The target was the ribonuclease P protein component of an Acidobacteriota bacterium, part of the enzyme that trims the 5′ ends of precursor tRNAs. Its site spanned helices, strands and loops, with aromatic and aliphatic side chains lying among many positive charges.

Target sequence: MGGLKSAERLHSRAQFLVIYERGMKMHGRYMTLTALPNAQPFARLGITASRRLGGAVTRNRAKRLIREVFRRNKIAPGFDIVVIPKRELLGASLTALEADYRQILARSVHRARGAQRI

The starting design was a 91-residue minibinder that met this surface with two helices.

Starting sequence: QSPTVSMKIIGKSSKYQTLRVTVNGESFNLKAKRKTQEHIPAYKGIAKMAAEMGLSAEEVKEELEESVLEIEDQFEELDEENGGKYSDLNQ

Folding the sequences together gives this model.
Amino acid sequence: MGGLKSAERLHSRAQFLVIYERGMKMHGRYMTLTALPNAQPFARLGITASRRLGGAVTRNRAKRLIREVFRRNKIAPGFDIVVIPKRELLGASLTALEADYRQILARSVHRARGAQRI
Amino acid sequence: QSPTVSMKIIGKSSKYQTLRVTVNGESFNLKAKRKTQEHIPAYKGIAKMAAEMGLSAEEVKEELEESVLEIEDQFEELDEENGGKYSDLNQ
């Protein structure tokens, strides 16, 4: 259940603000994702489960799904990642979520690296 | 080549601030909560990225309006996570 180490979690307002300011936001079918390079040997995850998604039980389910996808797909070490679930996520299979996540994360990372070279 | 994006506060109320956003010479207003003034750099970054991807000023406005709500929800969620610690359950 919560299977994320404390070091892998984004905790502070400052961490989120820097990611939104400088990161590359990508829209997927089931989620929106923003990635920004960090100075760590591992990725860190933040999740925004909006009240518009539903009540606490619904939001916690969405967070658990995203944590599972993140845990199973450690493909961007050295990046801070913020994920915002869409309502469509709640009806999707884990396989569909993984495909969506991997695709948009790869795009975000690619563009983030290109933007830094400029 | 690089999009021109500027953003400044043009009005404030007790709960909200109004931002004047200009993207490649076209302007629109954006409403955000006053207590989140520190978010301005993030909003500007989002607008610049959207314009770099070729979005029109109207499309940038839509992206920003959605992003403002997402960011405001993010910090409310962060506050809930901090308030949900074991030591705080009875407060």
């Amino acid at each position: 259940m919560g299977g994320l180490k404390s070091a892998e979690r984004l905790h502070s307002r400052a961490q989120f603000l820097v990611i939104y300011e400088r990161g590359m936001k990508m829209h997927g079918r089931y989620m929106t994702l923003t990635a920004l390079p960090n100075a760590q040997p591992f990725a860190r995850l933040g999740i925004t489960a909006s009240r518009r998604l539903g009540g606490a039980v619904t939001r916690n389910r969405a967070k658990r799904l995203i944590r599972e996808v993140f845990r199973r797909n450690k493909i961007a070490p050295g990046f801070d990642i913020v994920v915002i679930p869409k309502r469509e996520l709640l009806g999707a299979s884990l396989t569909a979520l993984e495909a969506d996540y991997r695709q948009i994360l790869a795009r975000s990372v690619h563009r983030a690296r290109g933007a830094q070279r400029i | 080549q690089s999009p021109t994006v500027s953003m400044k506060i043009i009005g404030k109320s007790s709960k909200y601030q109004t931002l004047r956003v200009t993207v490649n010479g076209e302007s629109f207003n954006l409403k955000a909560k006053r207590k989140t003034q520190e978010h301005i750099p993030a909003y500007k970054g989002i607008a610049k990225m959207a314009a770099e991807m070729g979005l029109s000023a109207e499309e940038v406005k839509e992206e920003l309006e959605e992003s403002v709500l997402e960011i405001e929800d993010q910090f409310e969620e962060l506050d809930e996570e901090n308030g949900g610690k074991y030591s705080d359950l009875n407060q």

Every structure and every effect on binding described here was computed rather than measured. Each step made one or more replacements in the incumbent, the best design up to that point.

The first step was E80Q, in helix 2. Carrying it, the binder was predicted to be no different in strength from the incumbent. The glutamate had only grazed target R51, and the glutamine found no steady partner, so there was apparently little to lose. The starting design stayed.

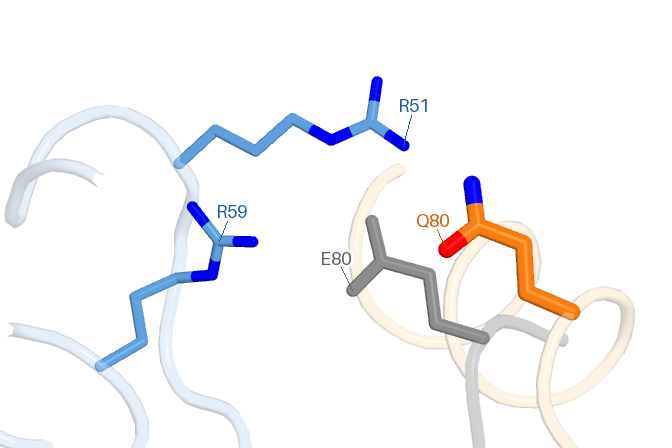
E80Q beside target R51 and R59, with the old side chain gray, the new one orange and target residues blue. Here and below, any dashes link polar atoms that lie close in one sampled model; the text follows the consensus of the predictions, so the two can differ.

Should F75V be made, the prediction ran, recognition of the target would deteriorate sharply. Binder F75, in helix 2, had rested against target R13, F16 and L17; with valine, the complex could not be modelled with confidence. The small branched side chain probably could not cover the surface that the ring had spanned.

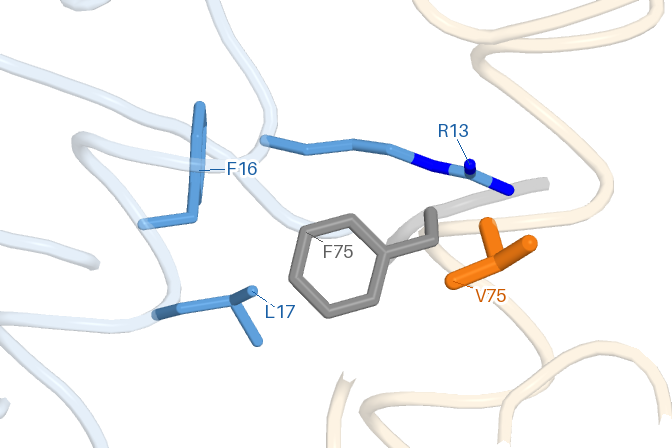
F75V with target R13, F16 and L17.

On the next prediction, L69R would make binding stronger, and it entered the incumbent. The leucine, in helix 2, had scarcely reached target R52, and the arginine placed a positive charge near that same residue. Like charges ordinarily repel, so the contacts did not explain the gain.

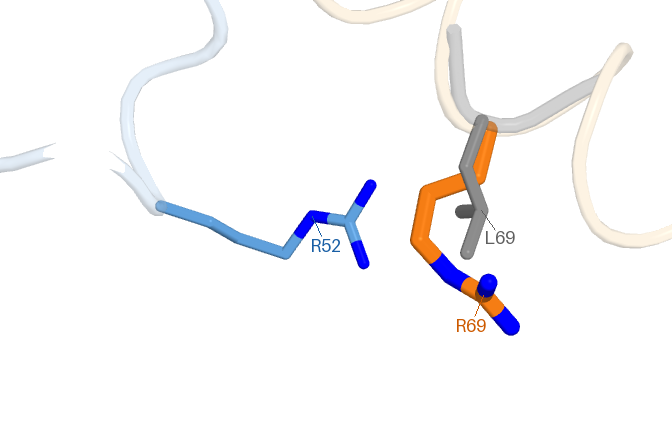
L69R beside target R52.

For P41N/M53E, both in helix 1, predicted binding went down. Binder E53 formed a salt bridge with target R111, which methionine had only brushed, but N41 largely gave up the proline's contact with target E21. Binder E38 and H39 also lost their bonds to target R13. The losses seemingly outweighed the new bridge, though neither replacement could be blamed alone.

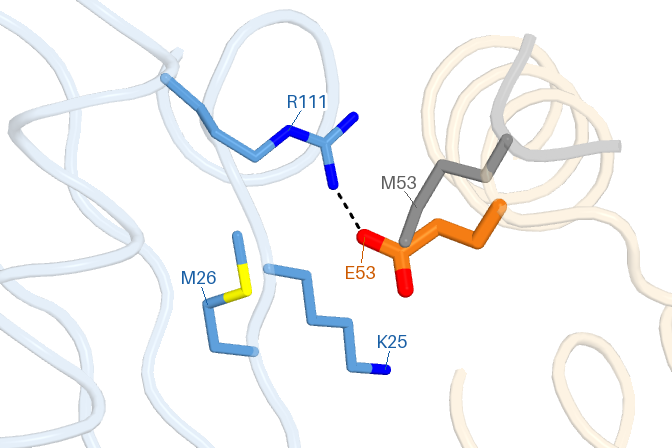
M53E with target K25, M26 and R111.

Carrying E63W, the design was predicted to be a weaker binder than the incumbent. The helix 2 glutamate had made a salt bridge to K25 and a hydrogen bond to H27 on a target strand. Tryptophan lay against both but supplied neither bond, suggesting that polar pairing mattered more here than bulk.

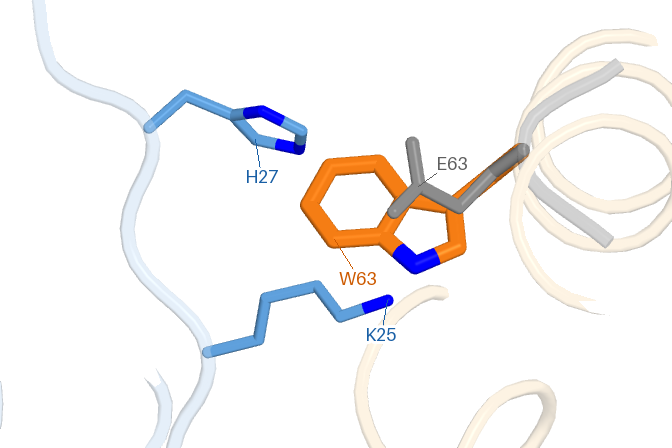
E63W with target K25 and H27.

Were E76D made, recognition was expected to continue essentially unaltered. Shorter by one methylene group, the aspartate in helix 2 hardly reached target R51, with which the glutamate had formed a salt bridge. That bridge appeared dispensable, but without a gain the incumbent stood.

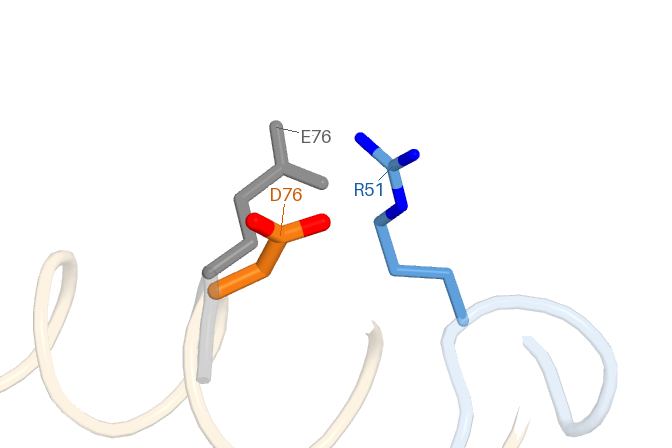
E76D beside target R51.

As modelled, E81V would make binding no different. Valine gave up a salt bridge from helix 2 to target K63 and made no lasting contact of its own. Elsewhere, binder I46 met target Y20 while binder H39 lost its hydrogen bond to target R13. Either the bridge contributed little or the changes offset one another.

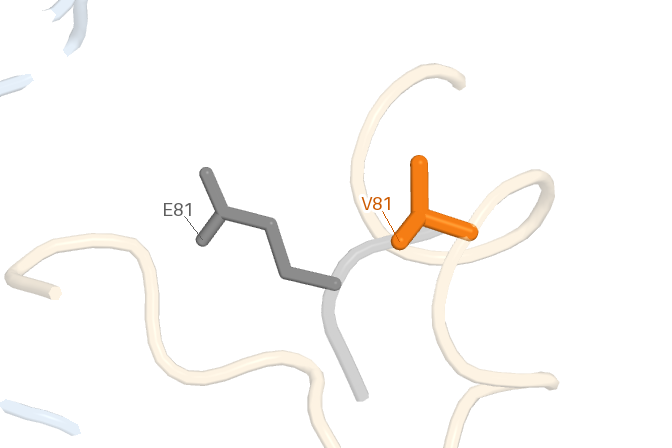
E81V, with the old binder laid onto the new pose and no target residue near enough to draw.

With I71M/F75Y, computed binding went down. Methionine preserved the contact between binder position 71 and target Y20, whereas tyrosine kept target R13 but lost F16 and L17. The added hydroxyl may have drawn the ring off that nonpolar patch, although the replacements were not tested separately. Binder D79 also lost its salt bridge to target R13.

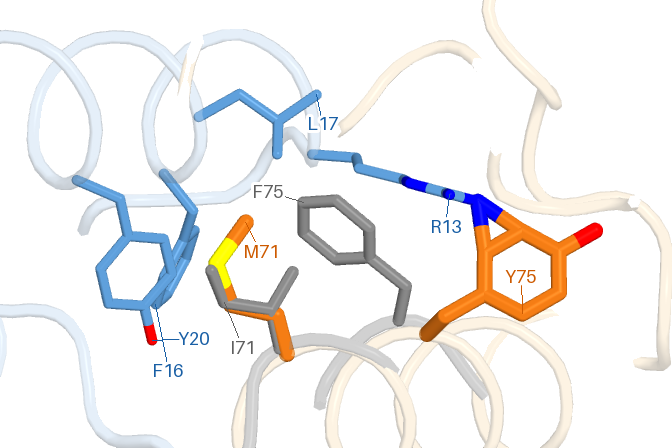
I71M/F75Y with target R13, F16, L17 and Y20.

Carrying S67E, the binder was expected to be weaker than the incumbent. The serine's hydrogen bond to target K25 became a salt bridge, but binder E70, a turn along helix 2, lost both its own bridge to that lysine and its contact with target I84. The neighbouring carboxylates plausibly competed for the same partner.

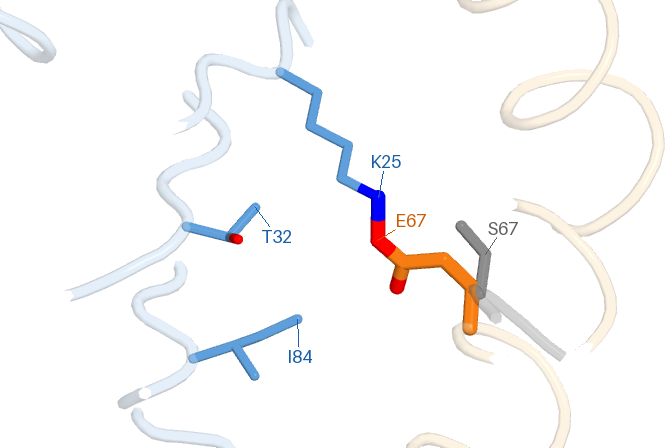
S67E with target K25, T32 and I84.

Should Q74L/F75E be made, recognition was predicted to remain about the same. Binder L74 still touched target F16 but lacked the glutamine's hydrogen bonds to target Y20 and T48. Binder E75 abandoned target F16 and L17 while gaining a salt bridge to R13. This bridge, with new bonds from binder E66 to target K25 and H27, may have compensated. The pair was not retained.

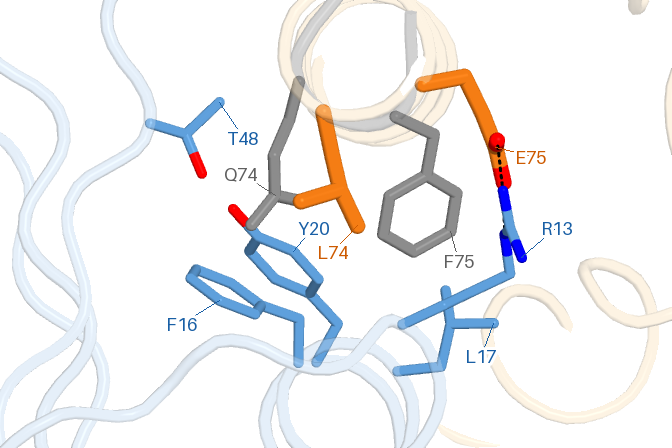
Q74L/F75E with target R13, F16, L17, Y20 and T48.

By the next calculation, E77Q would make binding stronger, and it joined L69R in the incumbent. The helix 2 glutamate had formed salt bridges with target R59 and K63; glutamine instead made hydrogen bonds to the backbone of target I47 and A49. An amide can donate hydrogen bonds as well as accept them, which may have suited this stretch of backbone better than a charge did.

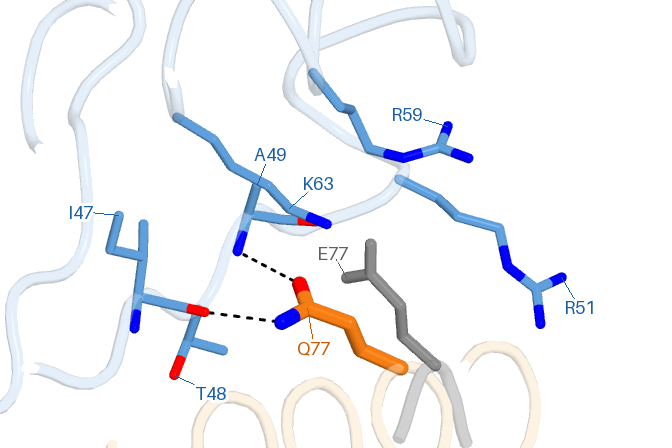
E77Q with target I47, T48, A49, R51, R59 and K63.

For Q77I, predicted binding went down. Isoleucine leaned against target S50, R51 and R59, but its side chain could not bond to the backbone, and binder L78 lost contact with target R13 and F16. Since isoleucine was also uncharged, glutamine's advantage probably came from hydrogen bonding rather than simple removal of the charge.

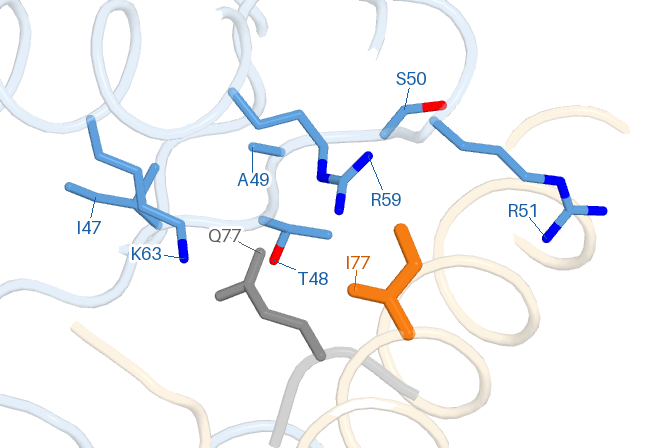
Q77I with target I47, A49, S50, R51 and R59.

Carrying A42Q/Q74R, the design was predicted to be a far weaker binder than the incumbent. In helix 1, position 42 exchanged contact with target Y20 for L17. Binder R74 bonded to the backbone of target L10 and I47, losing the glutamine's hydrogen bond to T48. Binder F75 and L78 both left target F16, suggesting that one or both longer side chains had disturbed the nonpolar fit.

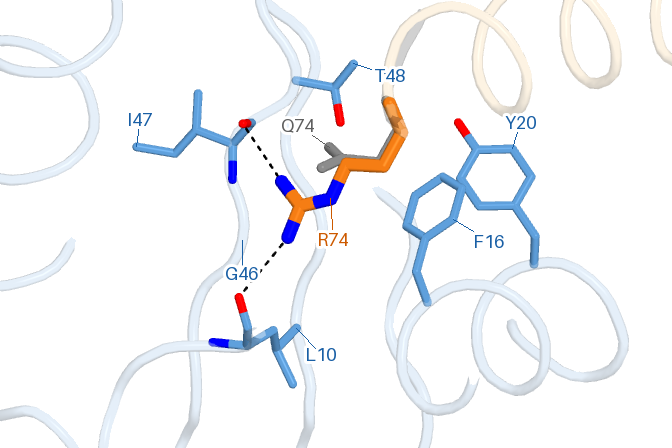
Q74R with target L10, F16, I47 and T48.

Were P41E made, recognition was expected to deteriorate. Proline and glutamate alike only skimmed target E21, but nearby binder E38 and H39 lost their bonds to target R13, and binder A42 left target Y20. The cost may have been indirect, arising from a change in how helix 1 sat.

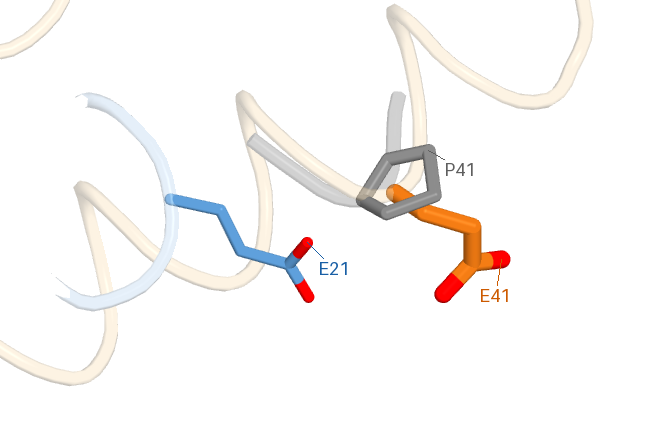
P41E beside target E21.

On the following prediction, A42I/E66A would make binding much weaker. Isoleucine, like glutamine before it, touched target L17 and E21 but not Y20, and binder F75 again left target F16. Alanine at binder position 66 removed a salt bridge to target K25. Crowding at position 42 was a plausible common cause, but neither step isolated it.

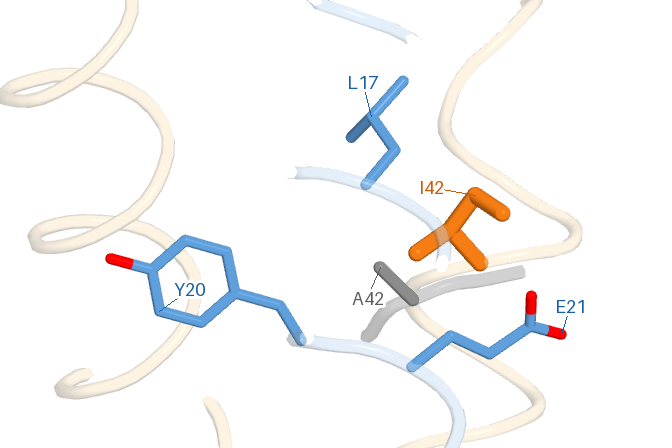
A42I with target L17, Y20 and E21.

With P41Y/Q74F, computed binding stayed put, as did the incumbent. Tyrosine, like proline, made only glancing contact with target E21. Phenylalanine kept the glutamine's contacts with target F16 and T48 without the hydrogen bond. New contacts from binder S67 and E70 to target Y20 perhaps helped balance that loss and the loss of helix 1's bonds to target R13.

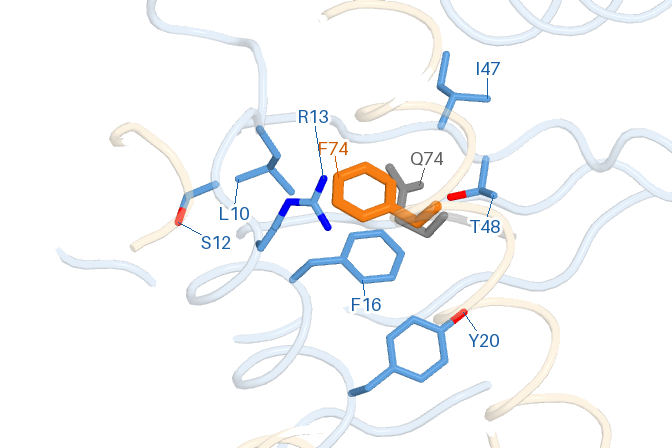
Q74F with target R13, F16, Y20 and T48.

Carrying A42V/G45A, the binder was modelled as about equal to the incumbent, which was kept. Valine reached target L17 while holding on to Y20 and E21, and binder A45 settled against target E21. Modest growth on this face of helix 1 thus seemed tolerable, although the added contact brought no evident benefit.

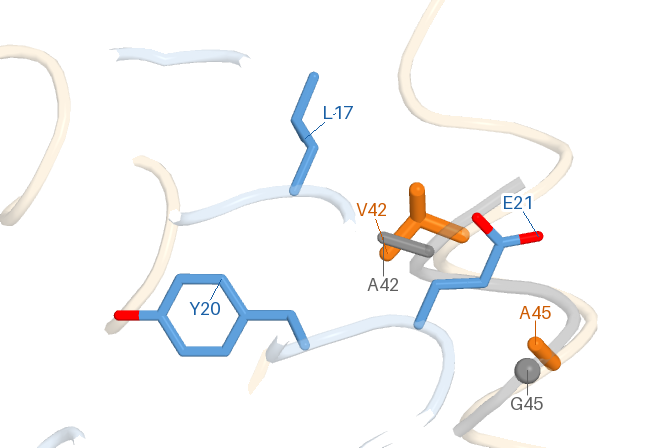
A42V/G45A with target L17, Y20 and E21.

Should E70K be made, recognition was predicted to deteriorate. Lysine still lay against target I84 but could not replace the glutamate's salt bridge to target K25, and binder Q77 lost its backbone bond to target I47. Placing a positive charge near the target's lysine was a likely source of the penalty.

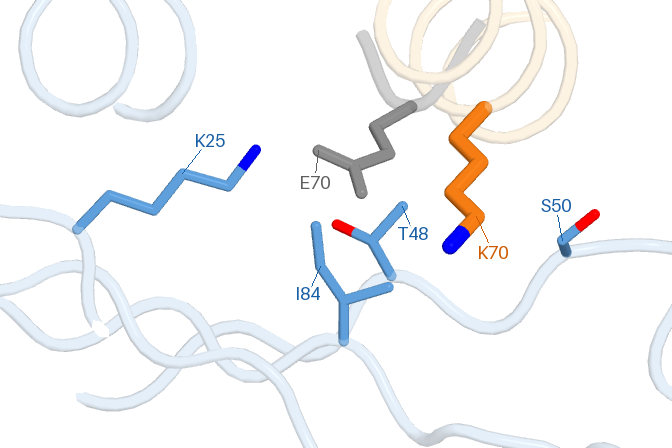
E70K with target K25, T48, S50 and I84.

As computed, M49N/L78F would make binding stronger, and both replacements were kept. Binder M49, in helix 1, had rested on target M24; asparagine instead lay against target K25 and made hydrogen bonds to its backbone and to target R111. Binder F78 only brushed target H11 and F16, where leucine had made fuller contact. The pose shifted, bringing binder E52 into a salt bridge with target R111 and binder M53 onto target M26, while binder E70 lost its bridge to target K25. The new contacts along helix 1 offered a plausible explanation, but the credit belonged to the pair.

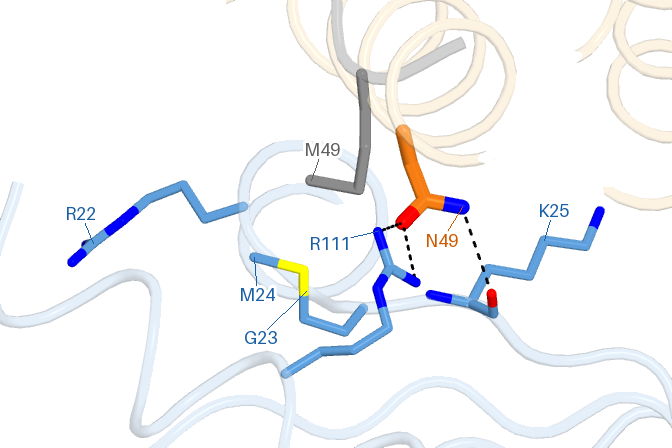
M49N with target M24, K25 and R111.

The best design overall carried M49N/L69R/E77Q/L78F. It was predicted to bind far better than the starting design, with a confidently modelled interface.

Final sequence: QSPTVSMKIIGKSSKYQTLRVTVNGESFNLKAKRKTQEHIPAYKGIAKNAAEMGLSAEEVKEELEESVREIEDQFEQFDEENGGKYSDLNQ

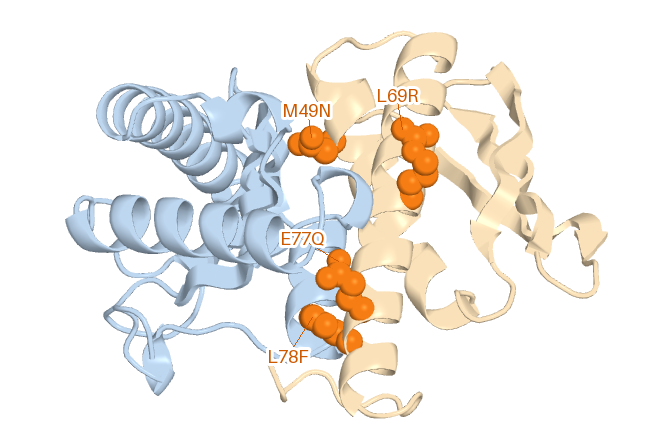
The final complex, with the target pale blue, the binder pale orange and the side chains changed from the start shown as orange spheres.

Taken together, the predictions favored a binder that covered target F16, L17 and Y20 with nonpolar side chains: phenylalanine at position 75, isoleucine at 71 and a small residue at 42. Glutamine at 74 added hydrogen bonds, although leucine and phenylalanine were tolerated there within paired replacements. Around this core, they favored amides able to reach the target backbone, namely binder Q77 and, in company with F78, N49. They also favored binder E63, S67 and E70 near target K25, and arginine at 69 for reasons that remained unclear.

The predictions disfavored valine at binder position 75, isoleucine at 77, tryptophan at 63, lysine at 70 and glutamate at 41 or 67, as well as the pairs that put glutamine or isoleucine at 42 or tyrosine at 75. Despite the target's many positive charges, adding acidic residues never improved predicted binding; an intact nonpolar core and well-placed hydrogen bonds were the better guide.